# Fitting a nanobody to a YCII-related protein

The surface this nanobody covers includes a loop rich in proline and glycine, nearby helices, and strands bearing both nonpolar and polar groups. It belongs to a YCII-related domain-containing protein from Micrococcaceae. All structures and binding effects here are computed, not measured.

Target sequence: MPQFMISVWHAPGIQQRPTGPYGSEEEMQAAFQAVGEFNEQLQAEGAWVFACGLDAPELASVVDGRREEPRVTQGPLAKSMESMGGFWIVEASGPEQAREIATRASRACGQRVELRPLQG

Starting nanobody: QVQLVESGGGMVQPGGSLRLSCAASGFIFSHAHMSWVRRAPGKGPEWVSTISYLGDSTDYADSVKGRFTISRDNAKNTLYLQMNSLKPEDTALYYCAKRNGYTVPPKYYWGQGTQVTVSS

Predicted structure:
């Protein structure tokens, strides 16, 4: 069955905020509740594969091992750009079902999401 | 493997002060936003305060603003809550909480709690 990544992206600095993209603790907790319910729906539908949140991109490092001496620099790969904050991997019968799942994900977290098919 | 151990609770008269501590291990403490949450007798969990992973941003529930101060020492992997001007309604089991992300999937890790009792 085809697999898709549904990912949430944030502008620089957003994940350094304790409430992230949300305006308050209350708003964030409501989103957490909605995401939890969405995750349960995915599992009940057999669409759940994996999901994970990522630490702030300011805590990332860029590792370049293409030469004998590897280079490591602090921060996200594309500076001053949006960075991935978290993702789901889902199974869906095709693009139409995947877009329906991504729509529910977007509504639950209150954020835009990127839907991208896995090469699988 | 996330471990959070709260301490510093006790019995105190109204108007008194206590300082709670939370020793953290099993994760990179300096990468995580941290919260205090409390549970009064017969009630559900109530968010008290949150501090960003850098320690440069804090937020508080309205019921504790101006009386409580959250802080962290990233070198000692320790979270603190300074509680001043304590009231009987502050009586609760206080939990240290690690934020595992606020986008996808949300998850909190909790300690066992430390009891704070405010009574004459």
């Amino acid at each position: 069955m085809p697999q898709f990544m549904i990912s949430v992206w944030h502008a620089p600095g957003i994940q350094q905020r304790p409430t992230g993209p949300y305006g308050s603790e209350e708003e964030m907790q409501a989103a957490f509740q909605a995401v939890g319910e969405f995750n349960e729906q995915l599992q009940a539908e057999g669409a759940w594969v994996f999901a994970c949140g990522l630490d702030a991109p300011e805590l990332a490092s860029v590792v370049d091992g293409r030469r004998e001496e590897p280079r490591v620099t602090q921060g996200p790969l594309a500076k001053s750009m949006e960075s991935m904050g978290g993702f789901w991997i889902v199974e869906a019968s095709g693009p139409e079902q995947a877009r329906e799942i991504a729509t529910r994900a977007s509504r639950a977290c209150g954020q835009r999401v990127e839907l991208r098919p896995l090469q699988g | 493997q996330v471990q959070l151990v709260e301490s510093g609770g006790g019995m105190v008269q109204p108007g008194g002060s206590l300082r709670l501590s939370c020793a953290a291990s099993g994760f990179i403490f300096s990468h995580a936003h941290m919260s205090w949450v409390r549970r009064a007798p017969g009630k559900g969990p109530e968010w008290v305060s949150t501090i960003s992973y850098l320690g440069d941003s804090t937020d508080y529930a309205d019921s504790v603003k101006g009386r409580f101060t959250i802080s962290r020492d990233n070198a000692k992997n320790t979270l603190y809550l300074q509680m001043n001007s304590l009231k009987p309604e502050d009586t609760a089991l206080y939990y240290c909480a690690k934020r595992n992300g606020y986008t996808v999937p949300p998850k909190y890790y909790w300690g066992q709690g430390t009891q704070v009792t405010v009574s004459s």

Residues are numbered sequentially along each chain, not by an antibody scheme. Each step makes replacements in the binder, starting from the best design so far.

## CDR2 and the target's loop

Is Ser52Trp harmful or helpful? Very harmful, according to the prediction. The binder's small serine rests against target Pro18, whereas the tryptophan variant cannot be placed reliably on the target. The large ring may simply lack room, and serine stays.

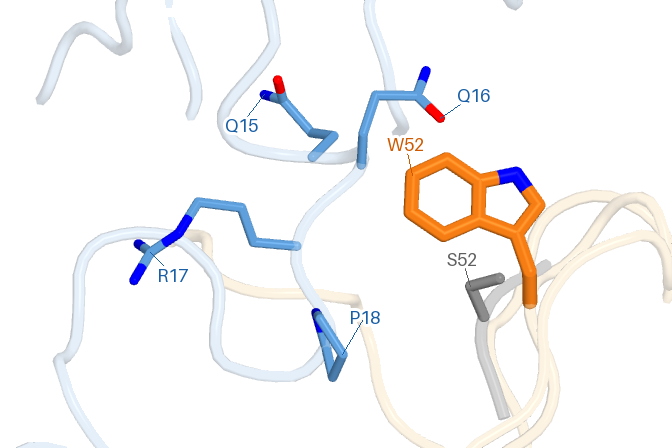
Ser52Trp, with the old side chain in gray, the new one in orange, and target Gln15, Gln16, Arg17 and Pro18 in blue. In every panel, a dashed line is a polar contact in that particular model; the text counts only contacts that most of the models share.

## CDR3 and its neighboring loops

Assuming the Gly101Arg variant were built, would it beat the starting design? Probably not; it is predicted to fall far short. Glycine only grazes target Phe32, and with arginine no dependable binding arrangement emerges. CDR3 may need the compactness or backbone freedom of glycine, which is retained.

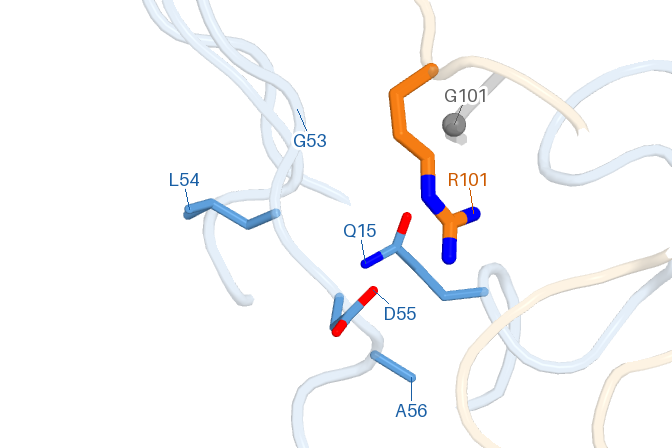
Gly101Arg near target Gln15, Gly53, Leu54 and Asp55.

Is Pro105Asn neutral as far as binding goes? No, it is predicted to be beneficial. Proline scarcely reaches target Asn39. Asparagine hydrogen-bonds to that residue and to the backbone of target Ala51, against which it also rests. Its amide plausibly satisfies polar groups that proline cannot. Although binder Arg99 loses its salt bridge to target Glu25, this becomes the best design so far.

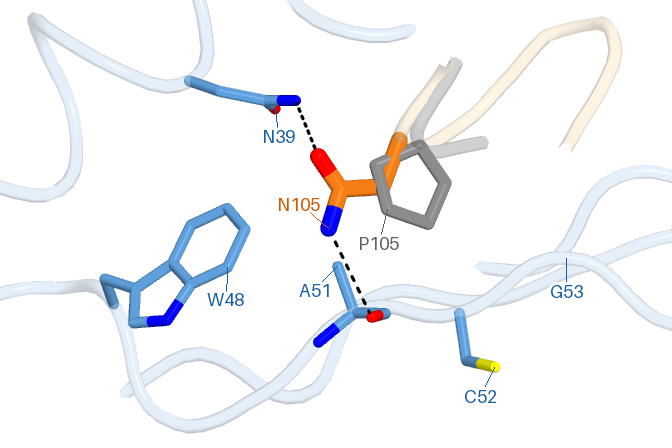
Pro105Asn with target Asn39, Trp48 and Ala51.

Could Tyr102Phe + Thr103Asp boost affinity? No, computed binding stays about level. Phenylalanine keeps much of tyrosine's contact with the target loop, from Thr19 to Pro21. Aspartate gives up threonine's contacts with target Pro21, Tyr22 and Cys109, but touches Gln111 and hydrogen-bonds to His10. Gains and losses may cancel, and neither replacement is kept.

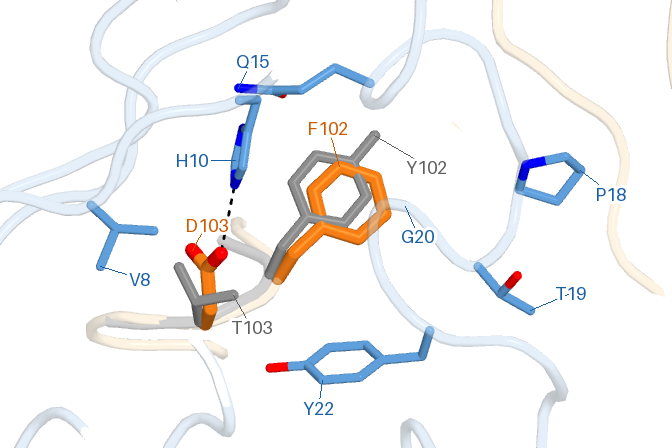
Tyr102Phe + Thr103Asp among target Val8, His10, Thr19 and Gly20.

Would Tyr53Ile + Tyr102Glu bind better or worse than the best design so far? Worse, the prediction says. Binder Tyr53 lies against target Gln16, Ala56 and Leu59, while isoleucine merely brushes Gln16. Glutamate at 102 leaves the target loop and hydrogen-bonds to target His10. Losing either aromatic ring could explain the decline, and the pair is dropped.

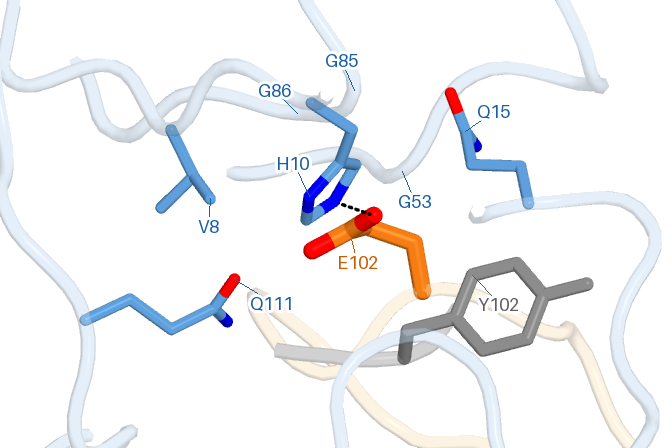
Tyr102Glu beside target His10, Gly53 and Gly85.

Does Thr103Ile harm or help? It is expected to help. Isoleucine preserves threonine's contacts with target Val8, Pro21 and Tyr22 and trades Cys109 for Phe32. This largely nonpolar patch probably suits a hydrocarbon better than a hydroxyl. Binder Tyr102 also gains a hydrogen bond to target His10. Ile103 is carried forward.

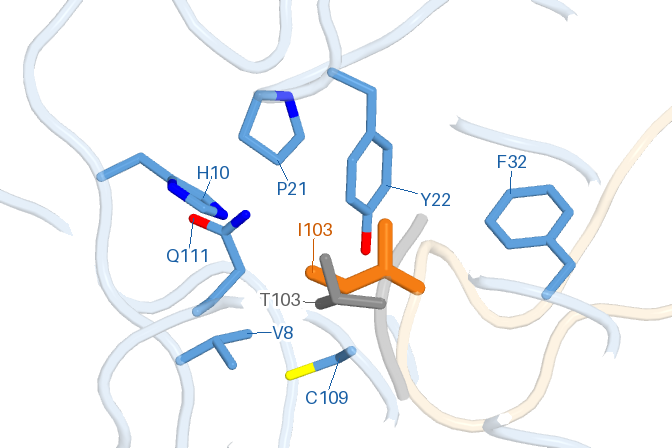
Thr103Ile among target Val8, Pro21, Tyr22 and Phe32.

If His33Thr + Val104Tyr were built, would it outdo the best design so far? Probably not; modelled binding is much weaker. In CDR1, His33 hydrogen-bonds to the backbone of target Gln15 and Arg17, and threonine loses both bonds. Tyrosine at 104 touches more of the strands than valine, but loses the backbone hydrogen bond to target Trp88. Either replacement could be responsible, and both are discarded.

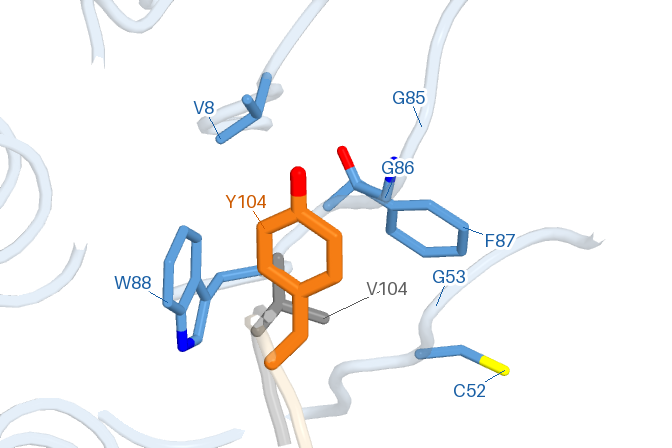
Val104Tyr with target Val8, Cys52, Gly86 and Trp88.

Is Arg99Phe a neutral change? No, it is computed to be detrimental. Arginine hydrogen-bonds to the backbone of target Pro18 and lies against Met28 and Phe32, whereas phenylalanine keeps only Phe32. A rigid ring may follow this surface less well than a flexible chain, so arginine remains.

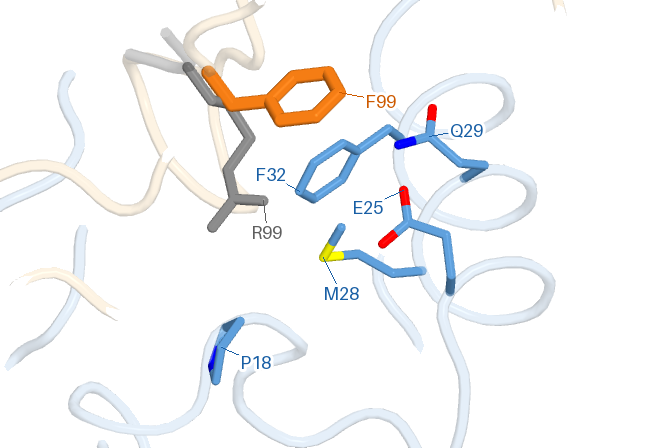
Arg99Phe near target Pro18, Met28 and Phe32.

Could Ser52Asn + Tyr102Trp strengthen binding? Yes, predicted binding improves. Asparagine keeps serine's contact with target Pro18 and adds a hydrogen bond to the backbone of Gln16, suggesting room for a modest polar group where tryptophan fares badly. At 102, tryptophan retains tyrosine's bond to target His10 and contacts with Gln15 and Gly85, and its broader ring also reaches Gly20. Both replacements are kept, though their contributions cannot be separated.

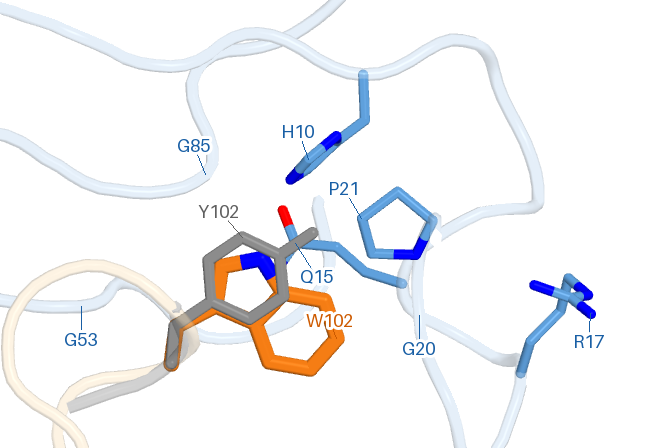
Tyr102Trp with target His10, Gln15, Gly20 and Gly85.

## The CDR3 tip against the strands

Would Val104Met bind better or worse than the best design so far? Worse, by computation. Methionine keeps valine's contacts with target Cys52, Gly86 and Trp88 and adds Val8 and Phe87. However, its backbone no longer bonds to Trp88, and binder Trp102 loses its bond to target His10. The longer chain may nudge CDR3 out of place, and valine stays.

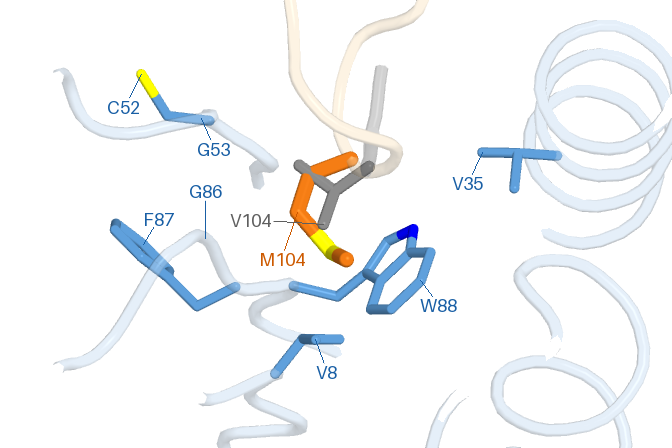
Val104Met against target Val8, Cys52, Phe87 and Trp88.

Is Ile103Trp helpful or harmful? Harmful, as modelled. Tryptophan abandons isoleucine's contacts with target Pro21, Tyr22 and Phe32. It hydrogen-bonds to target His10 instead, while binder Trp102 loses that partner. The adjacent rings appear to compete for one site, and isoleucine is retained.

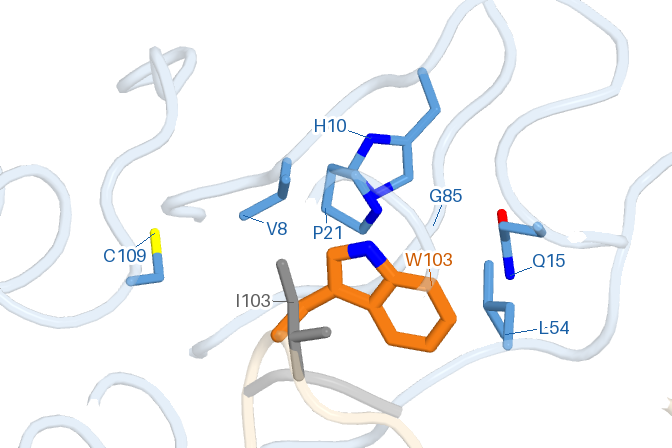
Ile103Trp beside target Val8, His10 and Gln15.

Assuming Trp102Ile were made, would it surpass the best design so far? Probably not; it is expected to fall short. Isoleucine touches only target Gly53, forfeiting tryptophan's broad coverage and its hydrogen bond to target His10. A smaller side chain with no polar group seems unable to fill this role, so tryptophan stays.

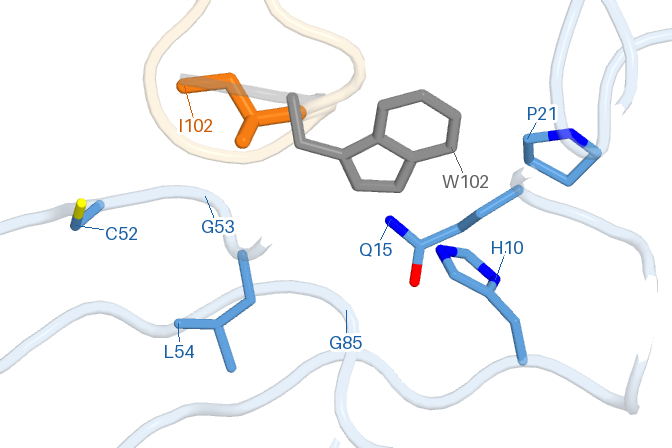
Trp102Ile near target His10, Gln15 and Gly53.

## The helical face and the interface rim

Is Arg99Met neutral for binding? Yes, it is predicted to be roughly neutral. In the best design so far, arginine touches target Met28 and Phe32 but no longer bonds to Pro18. Methionine keeps just Phe32, which suggests that a flexible chain suffices here without a charge. With no clear gain, arginine is kept.

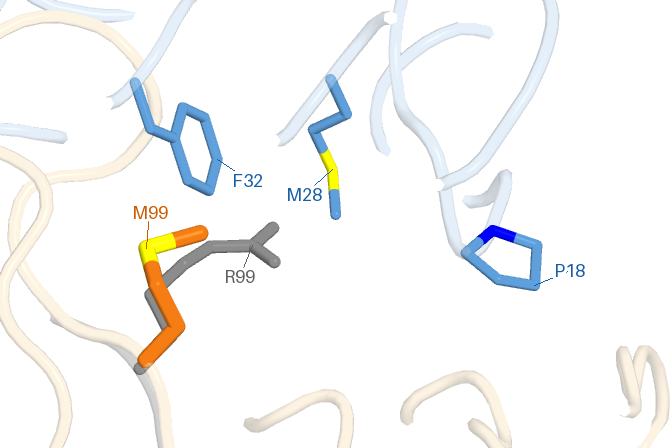
Arg99Met with target Pro18, Met28 and Phe32.

Could Val104His + Pro106Leu raise affinity? No, the pair lowers predicted affinity. Histidine bonds to the backbone of target Gly53, but valine's backbone bonds to target Asn39 and Trp88 disappear. Leucine loses proline's contact with target Phe32 and finds no lasting substitute. The binder also shifts on the target, making blame hard to assign. Neither replacement is adopted.

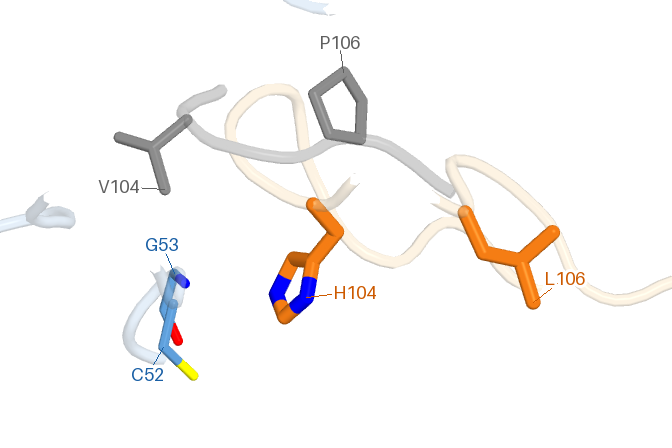
Val104His + Pro106Leu near target Cys52 and Gly53, with the old binder overlaid on the new pose.

Would Pro106Asn bind better or worse than the best design so far? Far worse, the prediction indicates. Both side chains touch target Phe32, so their direct contacts do not explain the drop. Binder Trp102 loses its bond to target His10, hinting that proline's rigidity helps organize CDR3. Proline is retained.

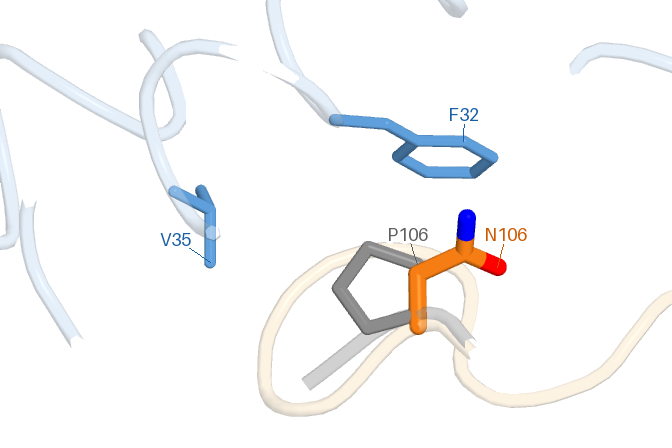
Pro106Asn beside target Phe32 and Val35.

Is His31Val + Asn105His harmful or helpful? Harmful, by prediction. Valine still touches target Asp55 and Leu59 but cannot reproduce histidine's hydrogen bond to Asp55. Histidine at 105 rests on target Trp48 and Ala51, without asparagine's bond to Asn39. Either lost bond could matter, and the pair is set aside.

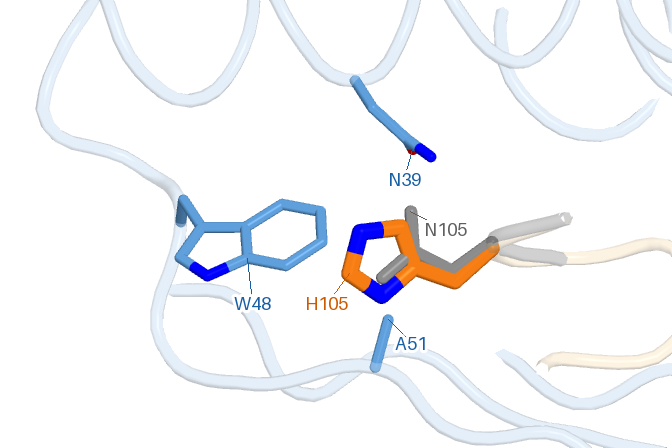
Asn105His with target Asn39, Trp48 and Ala51.

## The whole interface

The best design overall carries Ser52Asn + Tyr102Trp + Thr103Ile + Pro105Asn. It is predicted to bind far better than the starting nanobody, with a confidently modelled interface.

Final sequence: QVQLVESGGGMVQPGGSLRLSCAASGFIFSHAHMSWVRRAPGKGPEWVSTINYLGDSTDYADSVKGRFTISRDNAKNTLYLQMNSLKPEDTALYYCAKRNGWIVNPKYYWGQGTQVTVSS

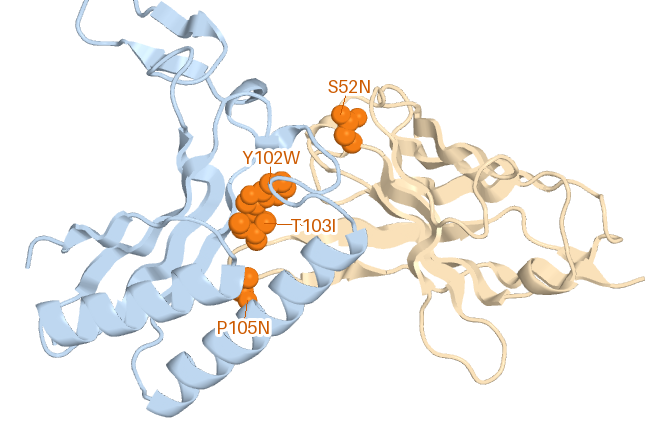
The final complex, with the target in pale blue, the binder in pale orange and side chains that differ from the start as orange spheres.

The predictions favor an interface built around CDR3. Binder position 102 suits a broad aromatic that can hydrogen-bond to target His10, and 103 suits a medium-sized aliphatic against target Val8, Pro21, Tyr22 and Phe32. Compact valine at 104 preserves backbone bonds to target Asn39 and Trp88, while asparagine at 105 offers an amide to Asn39. Binder Gly101 and Pro106 seem to support the loop's shape, and 99 accepts flexible arginine or methionine.

Outside CDR3, the favored design has a small polar residue at 52 and retains binder His31, His33 and Tyr53, although these three are only replaced in pairs with other positions.

The predictions argue against bulk at 52, 101 and 104, tryptophan at 103, phenylalanine at 99 and removing proline at 106. They also caution against gaining contact area at the expense of existing hydrogen bonds.